Interviewer: The site on this archaeal NIPSNAP domain-containing protein mixes aromatic and aliphatic side chains with charged ones, across helices and strands. A binder has to cover the greasy parts without stranding a charge or a hydrogen-bonding group. Our starting point is a 78-residue minibinder.

The target is: MAMYMLYKTTAKSSKEMDDLRVQFQEIYKRHNVDIVGFWTNADAEKEFFYMSRYENEGDYKRKVEELHSDEEYKRLTSKVKEARMDFQSTRLIPKWVAE

The starting binder is: GRPPTDAELERFIDNIIAELRIMQPASAREVRAARGTPEFREHAREFLARYMAHGLSANEAPADETVDLFVFEWRERQ

How does it sit?

Designer: Its fourth helix lies against the target's helices and strands, with further contacts from its first and third helices and its loops. All structures and binding outcomes here are computed, not measured. Each trial alters the baseline, the best design so far, and replacements always refer to the binder.

Interviewer: Is M23L an improvement over the starting design?

Designer: No, it's predicted to be a large step backward. At the end of helix 1, methionine rests on target F87 and makes a backbone hydrogen bond with S89. Leucine keeps both and also touches Q88, while binder E65 loses a backbone bond to target Y73. These contacts don't explain so large a drop.

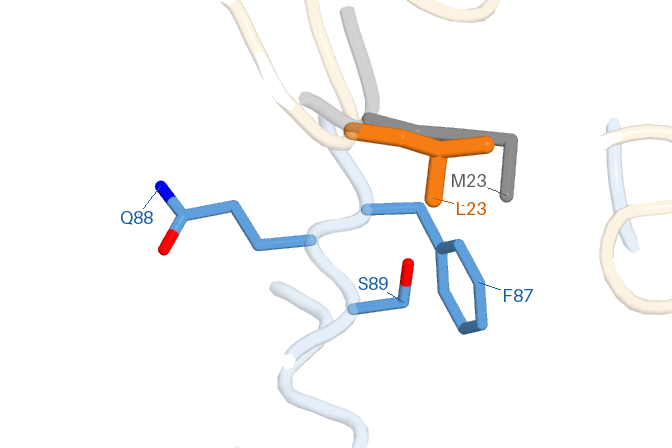
M23L beside target F87, Q88 and S89, with the old side chain gray, the new one orange and the target's residues blue. Here and below, any dashes link polar atoms that lie close in one sampled model; the text goes by what most predictions agree on, which may be fewer bonds.

Interviewer: Is H54S expected to increase affinity?

Designer: No change is expected, so the baseline stands. In helix 3, serine stays against target H68 but gives up histidine's hydrogen bonds to target E65 and S69. Those bonds apparently contribute little.

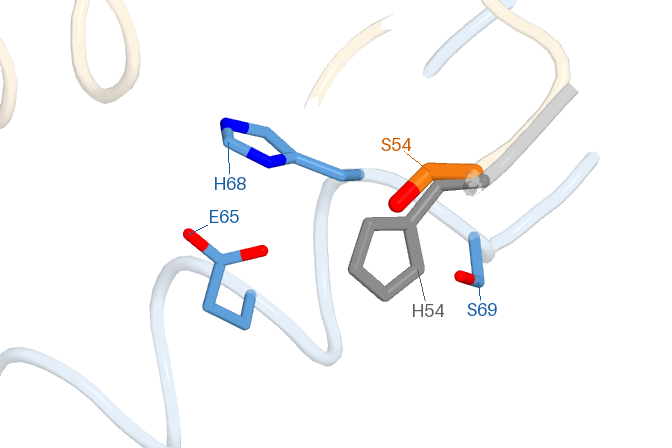
H54S with target E65, H68 and S69.

Interviewer: How does P62T+E73L compare with the baseline?

Designer: It falls far short in the prediction, and the model cannot place it reliably. The loop proline had a backbone hydrogen bond to target K81, and E73, in helix 4, sat near the like-charged target E65. Losing proline's rigidity might outweigh any relief of repulsion, but the two effects can't be separated.

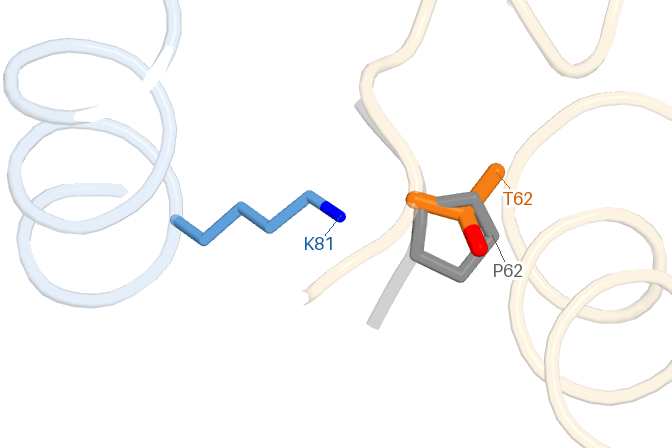
P62T with target K81.

Interviewer: Would L69E+F72T outcompete the baseline?

Designer: No, it's predicted to lose badly, with no dependable binding position. In helix 4, L69 lay against target Y60, K61 and V64, and F72 against M3, E57, Y60, K61 and R91. Substituting a charge and a small polar group probably strips away a shared hydrophobic patch.

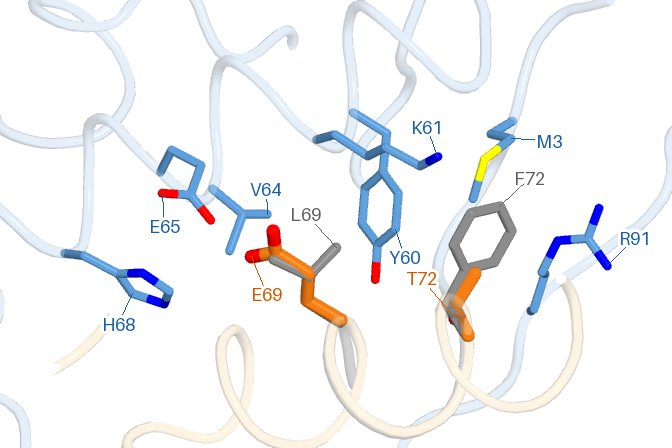
L69E+F72T laid onto the earlier design's pose, near target M3, Y60, K61, V64 and R91.

Interviewer: Is L69Y an improvement?

Designer: No, the model makes it a step backward. Tyrosine meets the same target residues as leucine but loses the backbone bond to Y60, and binder E65 slips off target V64. The ring may be too bulky to let its neighbours settle.

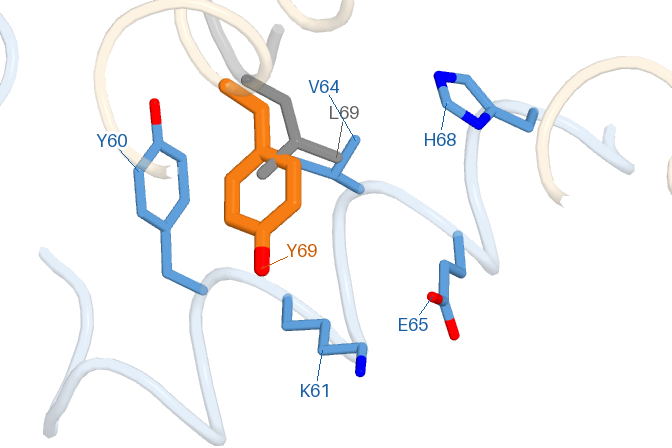
L69Y with target Y60, K61 and V64.

Interviewer: Should A63V raise affinity?

Designer: No, it's expected to stay about the same. In the loop before helix 4, alanine touches target Y73 and T77, and valine adds H68 and K74. However, hydrogen bonds from binder H54 and E65 disappear, perhaps cancelling the gain. Alanine stays.

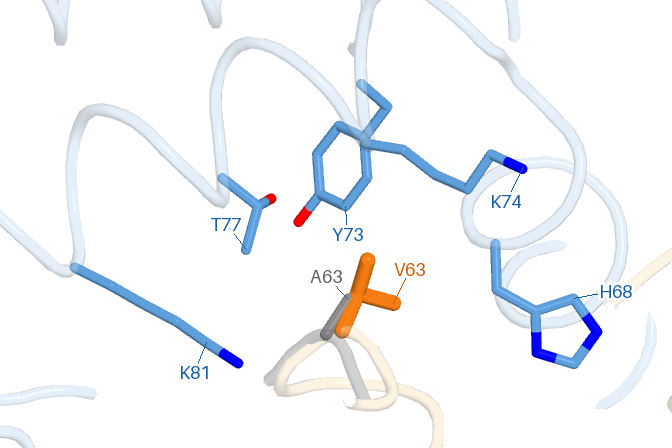
A63V with target H68, Y73, K74 and T77.

Interviewer: Where does F72S stand against the baseline?

Designer: Far below it in predicted affinity, with no convincing arrangement on the target. Serine is presumably too small and polar to replace the ring's cover over target M3 and Y60.

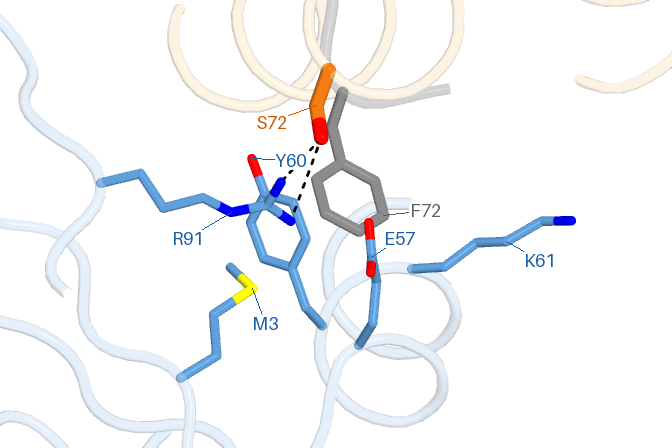
F72S with target M3, E57, Y60, K61 and R91.

Interviewer: Would F72M outcompete the baseline?

Designer: Yes, the prediction says it would, so it becomes the new baseline. Methionine keeps target M3, E57 and Y60 while letting go of K61 and R91. Binder E65 now lies against target Y60 and takes over L69's backbone bond to it, and binder D64 gains a salt bridge to K81. A flexible hydrophobic chain may let the helix seat better than a rigid ring does.

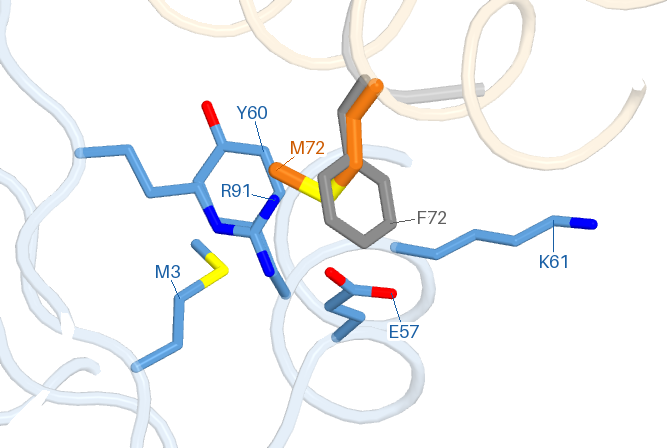
F72M with target M3, E57, Y60, K61 and R91.

Interviewer: Does L56P improve on this baseline?

Designer: No, it's a computed step backward. The loop leucine touches target H68 and K74, whereas proline reaches only H68. Binder H54 also loses its backbone bond to K74, suggesting that proline reshapes the loop.

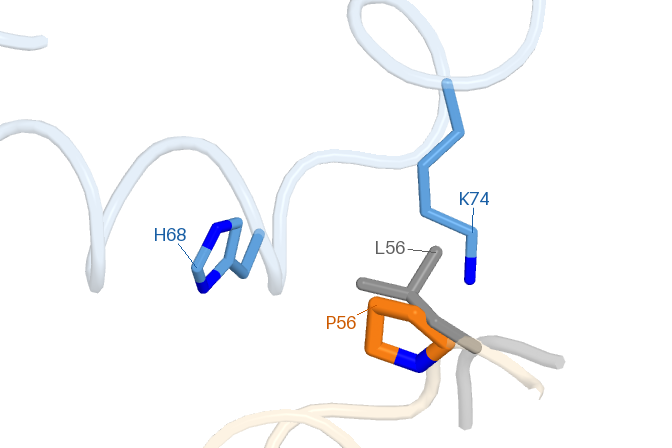
L56P with target H68 and K74.

Interviewer: Is E65F+D68F expected to increase affinity?

Designer: No, a large decrease is expected, and the model finds no trustworthy placement. In helix 4, binder E65 had hydrogen bonds to target Y28 and Y73, while D68 touched M5 and bonded to S89. Phenylalanine side chains can't make those bonds and may crowd the site. Either replacement could be responsible.

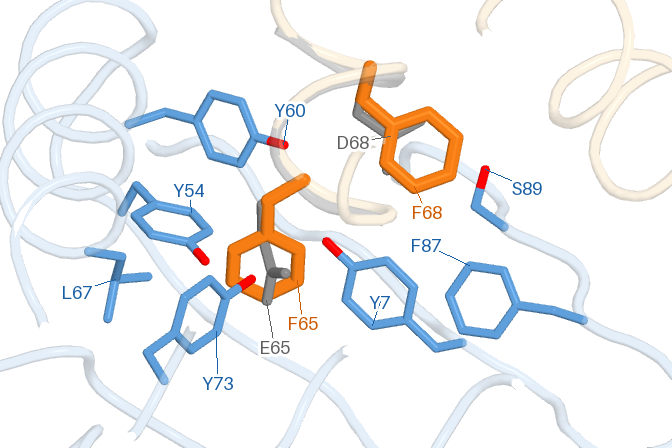
E65F+D68F with target Y7, Y54, Y60, L67, Y73, F87 and S89.

Interviewer: How does M23I compare?

Designer: It's predicted to fall far short, with its position on the target left uncertain. Since leucine also fares poorly, the spot beside target F87 and S89 seems to need methionine's long, unbranched shape, beyond mere hydrophobicity.

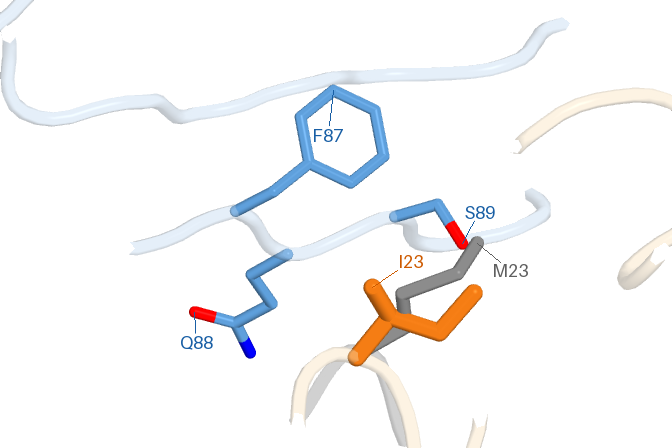
M23I with target F87, Q88 and S89.

Interviewer: Would E19A outcompete the baseline?

Designer: No, in the model it loses by a wide margin. This helix 1 glutamate forms a salt bridge with target K81, while alanine holds no lasting contact. Binder D64's bridge to K81 goes too, so pairing that lysine appears important.

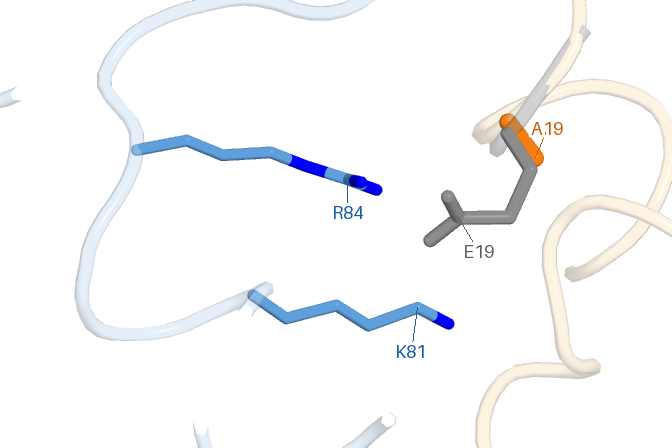
E19A with target K81 and R84.

Interviewer: Is M72Y an improvement?

Designer: No, it's predicted to be a step backward. Tyrosine keeps methionine's partners, reaches target R91 and hydrogen-bonds to E57. But in helix 3, binder R50 loses its salt bridge to target E65 and H54 leaves target H68. The ring may gain locally while shifting the binder as a whole.

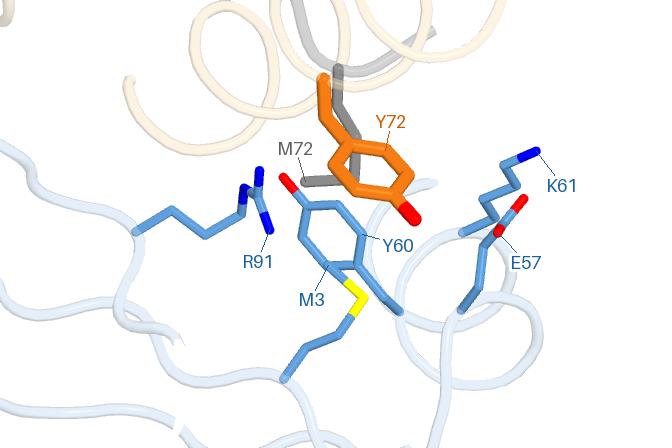
M72Y with target M3, E57, Y60, K61 and R91.

Interviewer: Should R50Q+Y51N increase affinity?

Designer: Yes, an increase is expected, and both are carried forward. In helix 3, arginine paired with target E65 but sat near the positive K61. Glutamine hydrogen-bonds to that glutamate without the repulsion. Asparagine stays against target H68, as tyrosine did, and adds a hydrogen bond. Binder H54 and G55 also form backbone bonds with target S69 and K74. Neutral polar groups seem to suit this mixed-charge edge, though neither replacement can take sole credit.

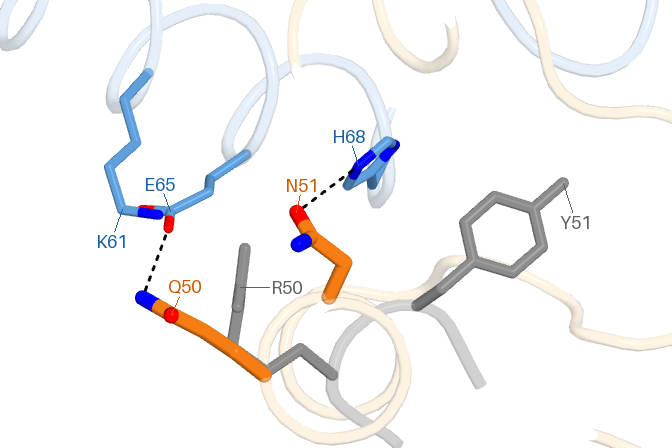
R50Q+Y51N with target K61, E65 and H68.

Interviewer: How does D68E compare with that baseline?

Designer: It falls short in predicted affinity. Glutamate keeps target M5 and reaches Y60, but loses aspartate's hydrogen bond to S89. The charge is unchanged, so the extra carbon probably carries the carboxylate past its partner.

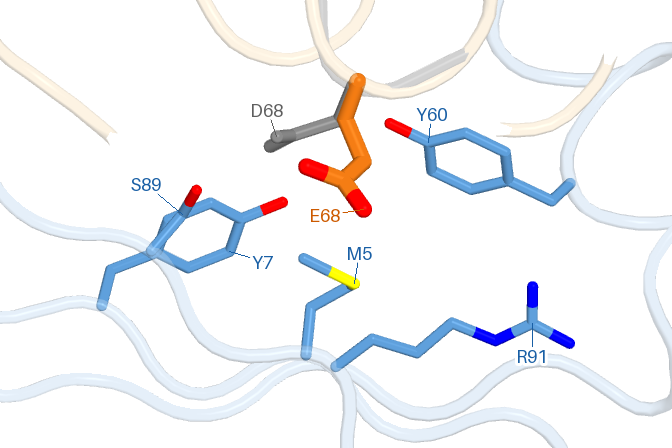
D68E with target M5, Y7, Y60, S89 and R91.

Interviewer: Would E76D outcompete the baseline?

Designer: Probably not; the model has them evenly matched. Near the end of helix 4, aspartate gains a salt bridge to target R91 but remains close to the like-charged E57. The new pairing brings no evident benefit, and glutamate stays.

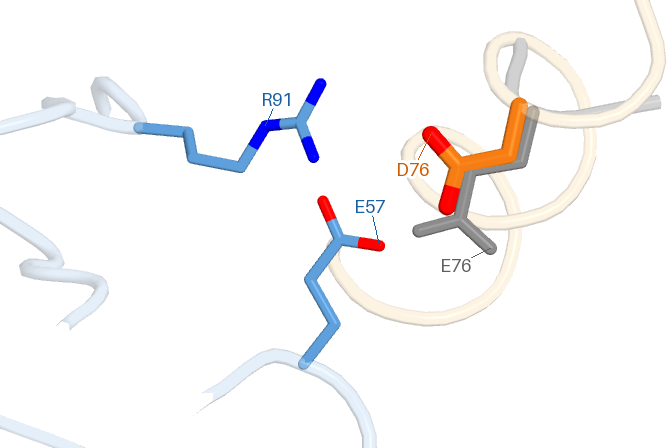
E76D with target E57 and R91.

Interviewer: Is L69V an improvement?

Designer: No, it's a large predicted step backward. Valine still touches target Y60, K61 and V64, but binder E65 loses Y60 and binder M72 loses M3. Taken with the tyrosine result, this suggests leucine has the size and shape to keep its helix neighbours in place.

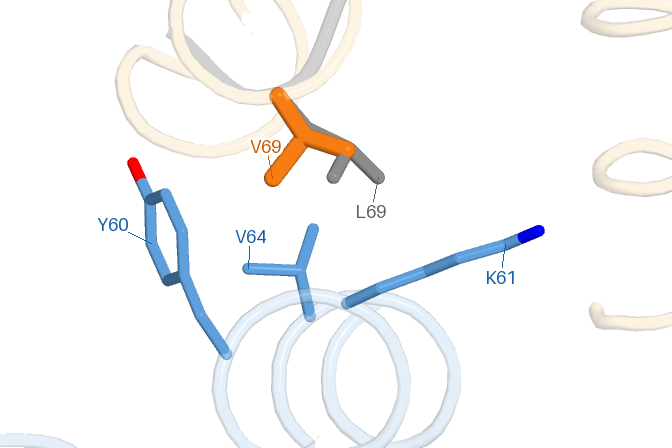
L69V with target Y60, K61 and V64.

Interviewer: Is E65Q expected to increase affinity?

Designer: No, a steep decrease is expected. Glutamine retains hydrogen bonds with target Y73 and Y60, but loses the one to Y28, along with glutamate's close packing against Y60, V64 and Y73. A carboxylate probably accepts bonds from the tyrosine hydroxyls better than an amide of similar size.

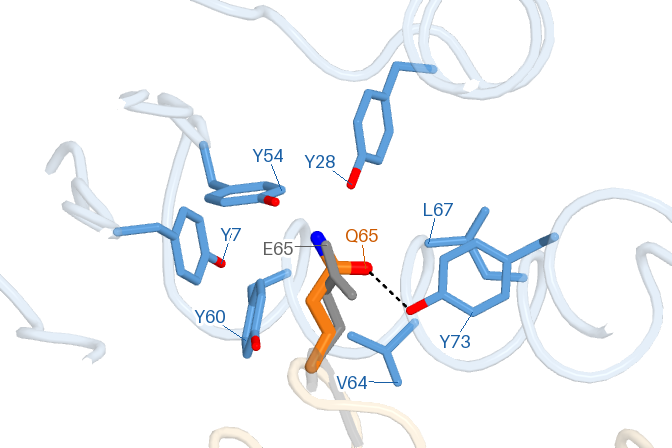
E65Q with target Y28, Y60, V64 and Y73.

Interviewer: How does D64W compare?

Designer: It outperforms the baseline in the prediction and is kept. At the start of helix 4, aspartate touched target F87 and formed a salt bridge with R84. Tryptophan nestles among target Y7, F24, T77, V80 and F87 and hydrogen-bonds to Y50, while binder E19 picks up R84. The indole seems to fill a largely hydrophobic pocket that aspartate left open.

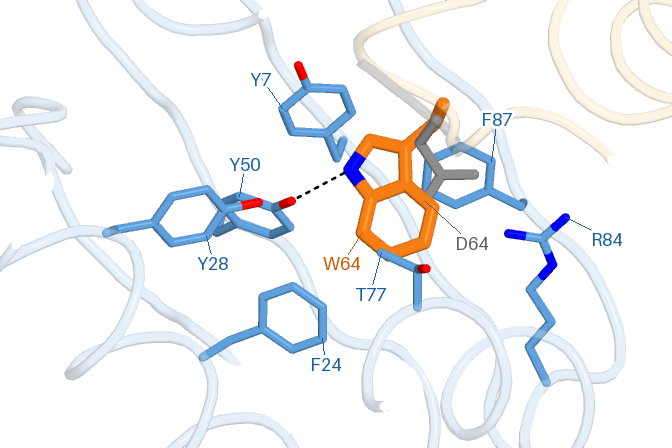
D64W with target Y7, F24, Y50, T77, R84 and F87.

Interviewer: Which design is best overall?

Designer: The one carrying R50Q+Y51N+D64W+F72M. It's predicted to bind far better than the start, and its interface is modelled with confidence.

Its sequence is: GRPPTDAELERFIDNIIAELRIMQPASAREVRAARGTPEFREHAREFLAQNMAHGLSANEAPAWETVDLFVMEWRERQ

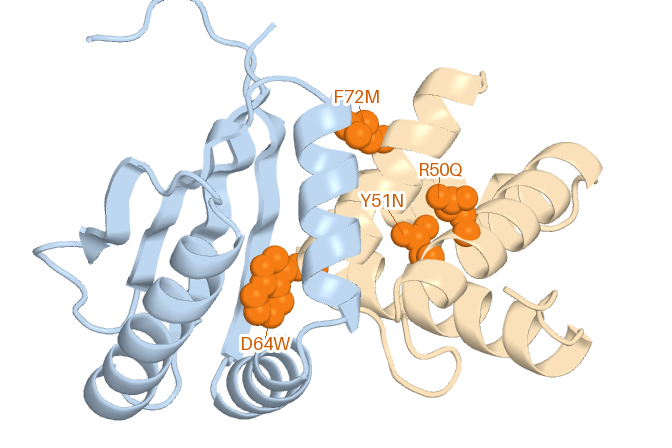
The whole final complex, with the target pale blue, the binder pale orange and the side chains that differ from the start as orange spheres.

Interviewer: What does this target want from a binder?

Designer: The predictions favor a closely fitted helix 4. That means tryptophan at 64 for the aromatic pocket, glutamate at 65 for target Y28 and Y73, and the short aspartate at 68 for target S89. Leucine at 69 and flexible methionine at 72 cover the patch around target Y60.

Around that helix, they favor glutamate at 19 facing target K81 and R84, methionine at 23 against target F87, leucine at 56, and neutral amides at 50 and 51 together. Positions 54, 63 and 76 tolerate the replacements tried.

They argue against branched chains at 23, proline at 56, removing the charge at 19 or 65, lengthening 68, resizing 69, and a ring or a small polar group at 72. An added contact seems to help only when the rest of the interface stays seated.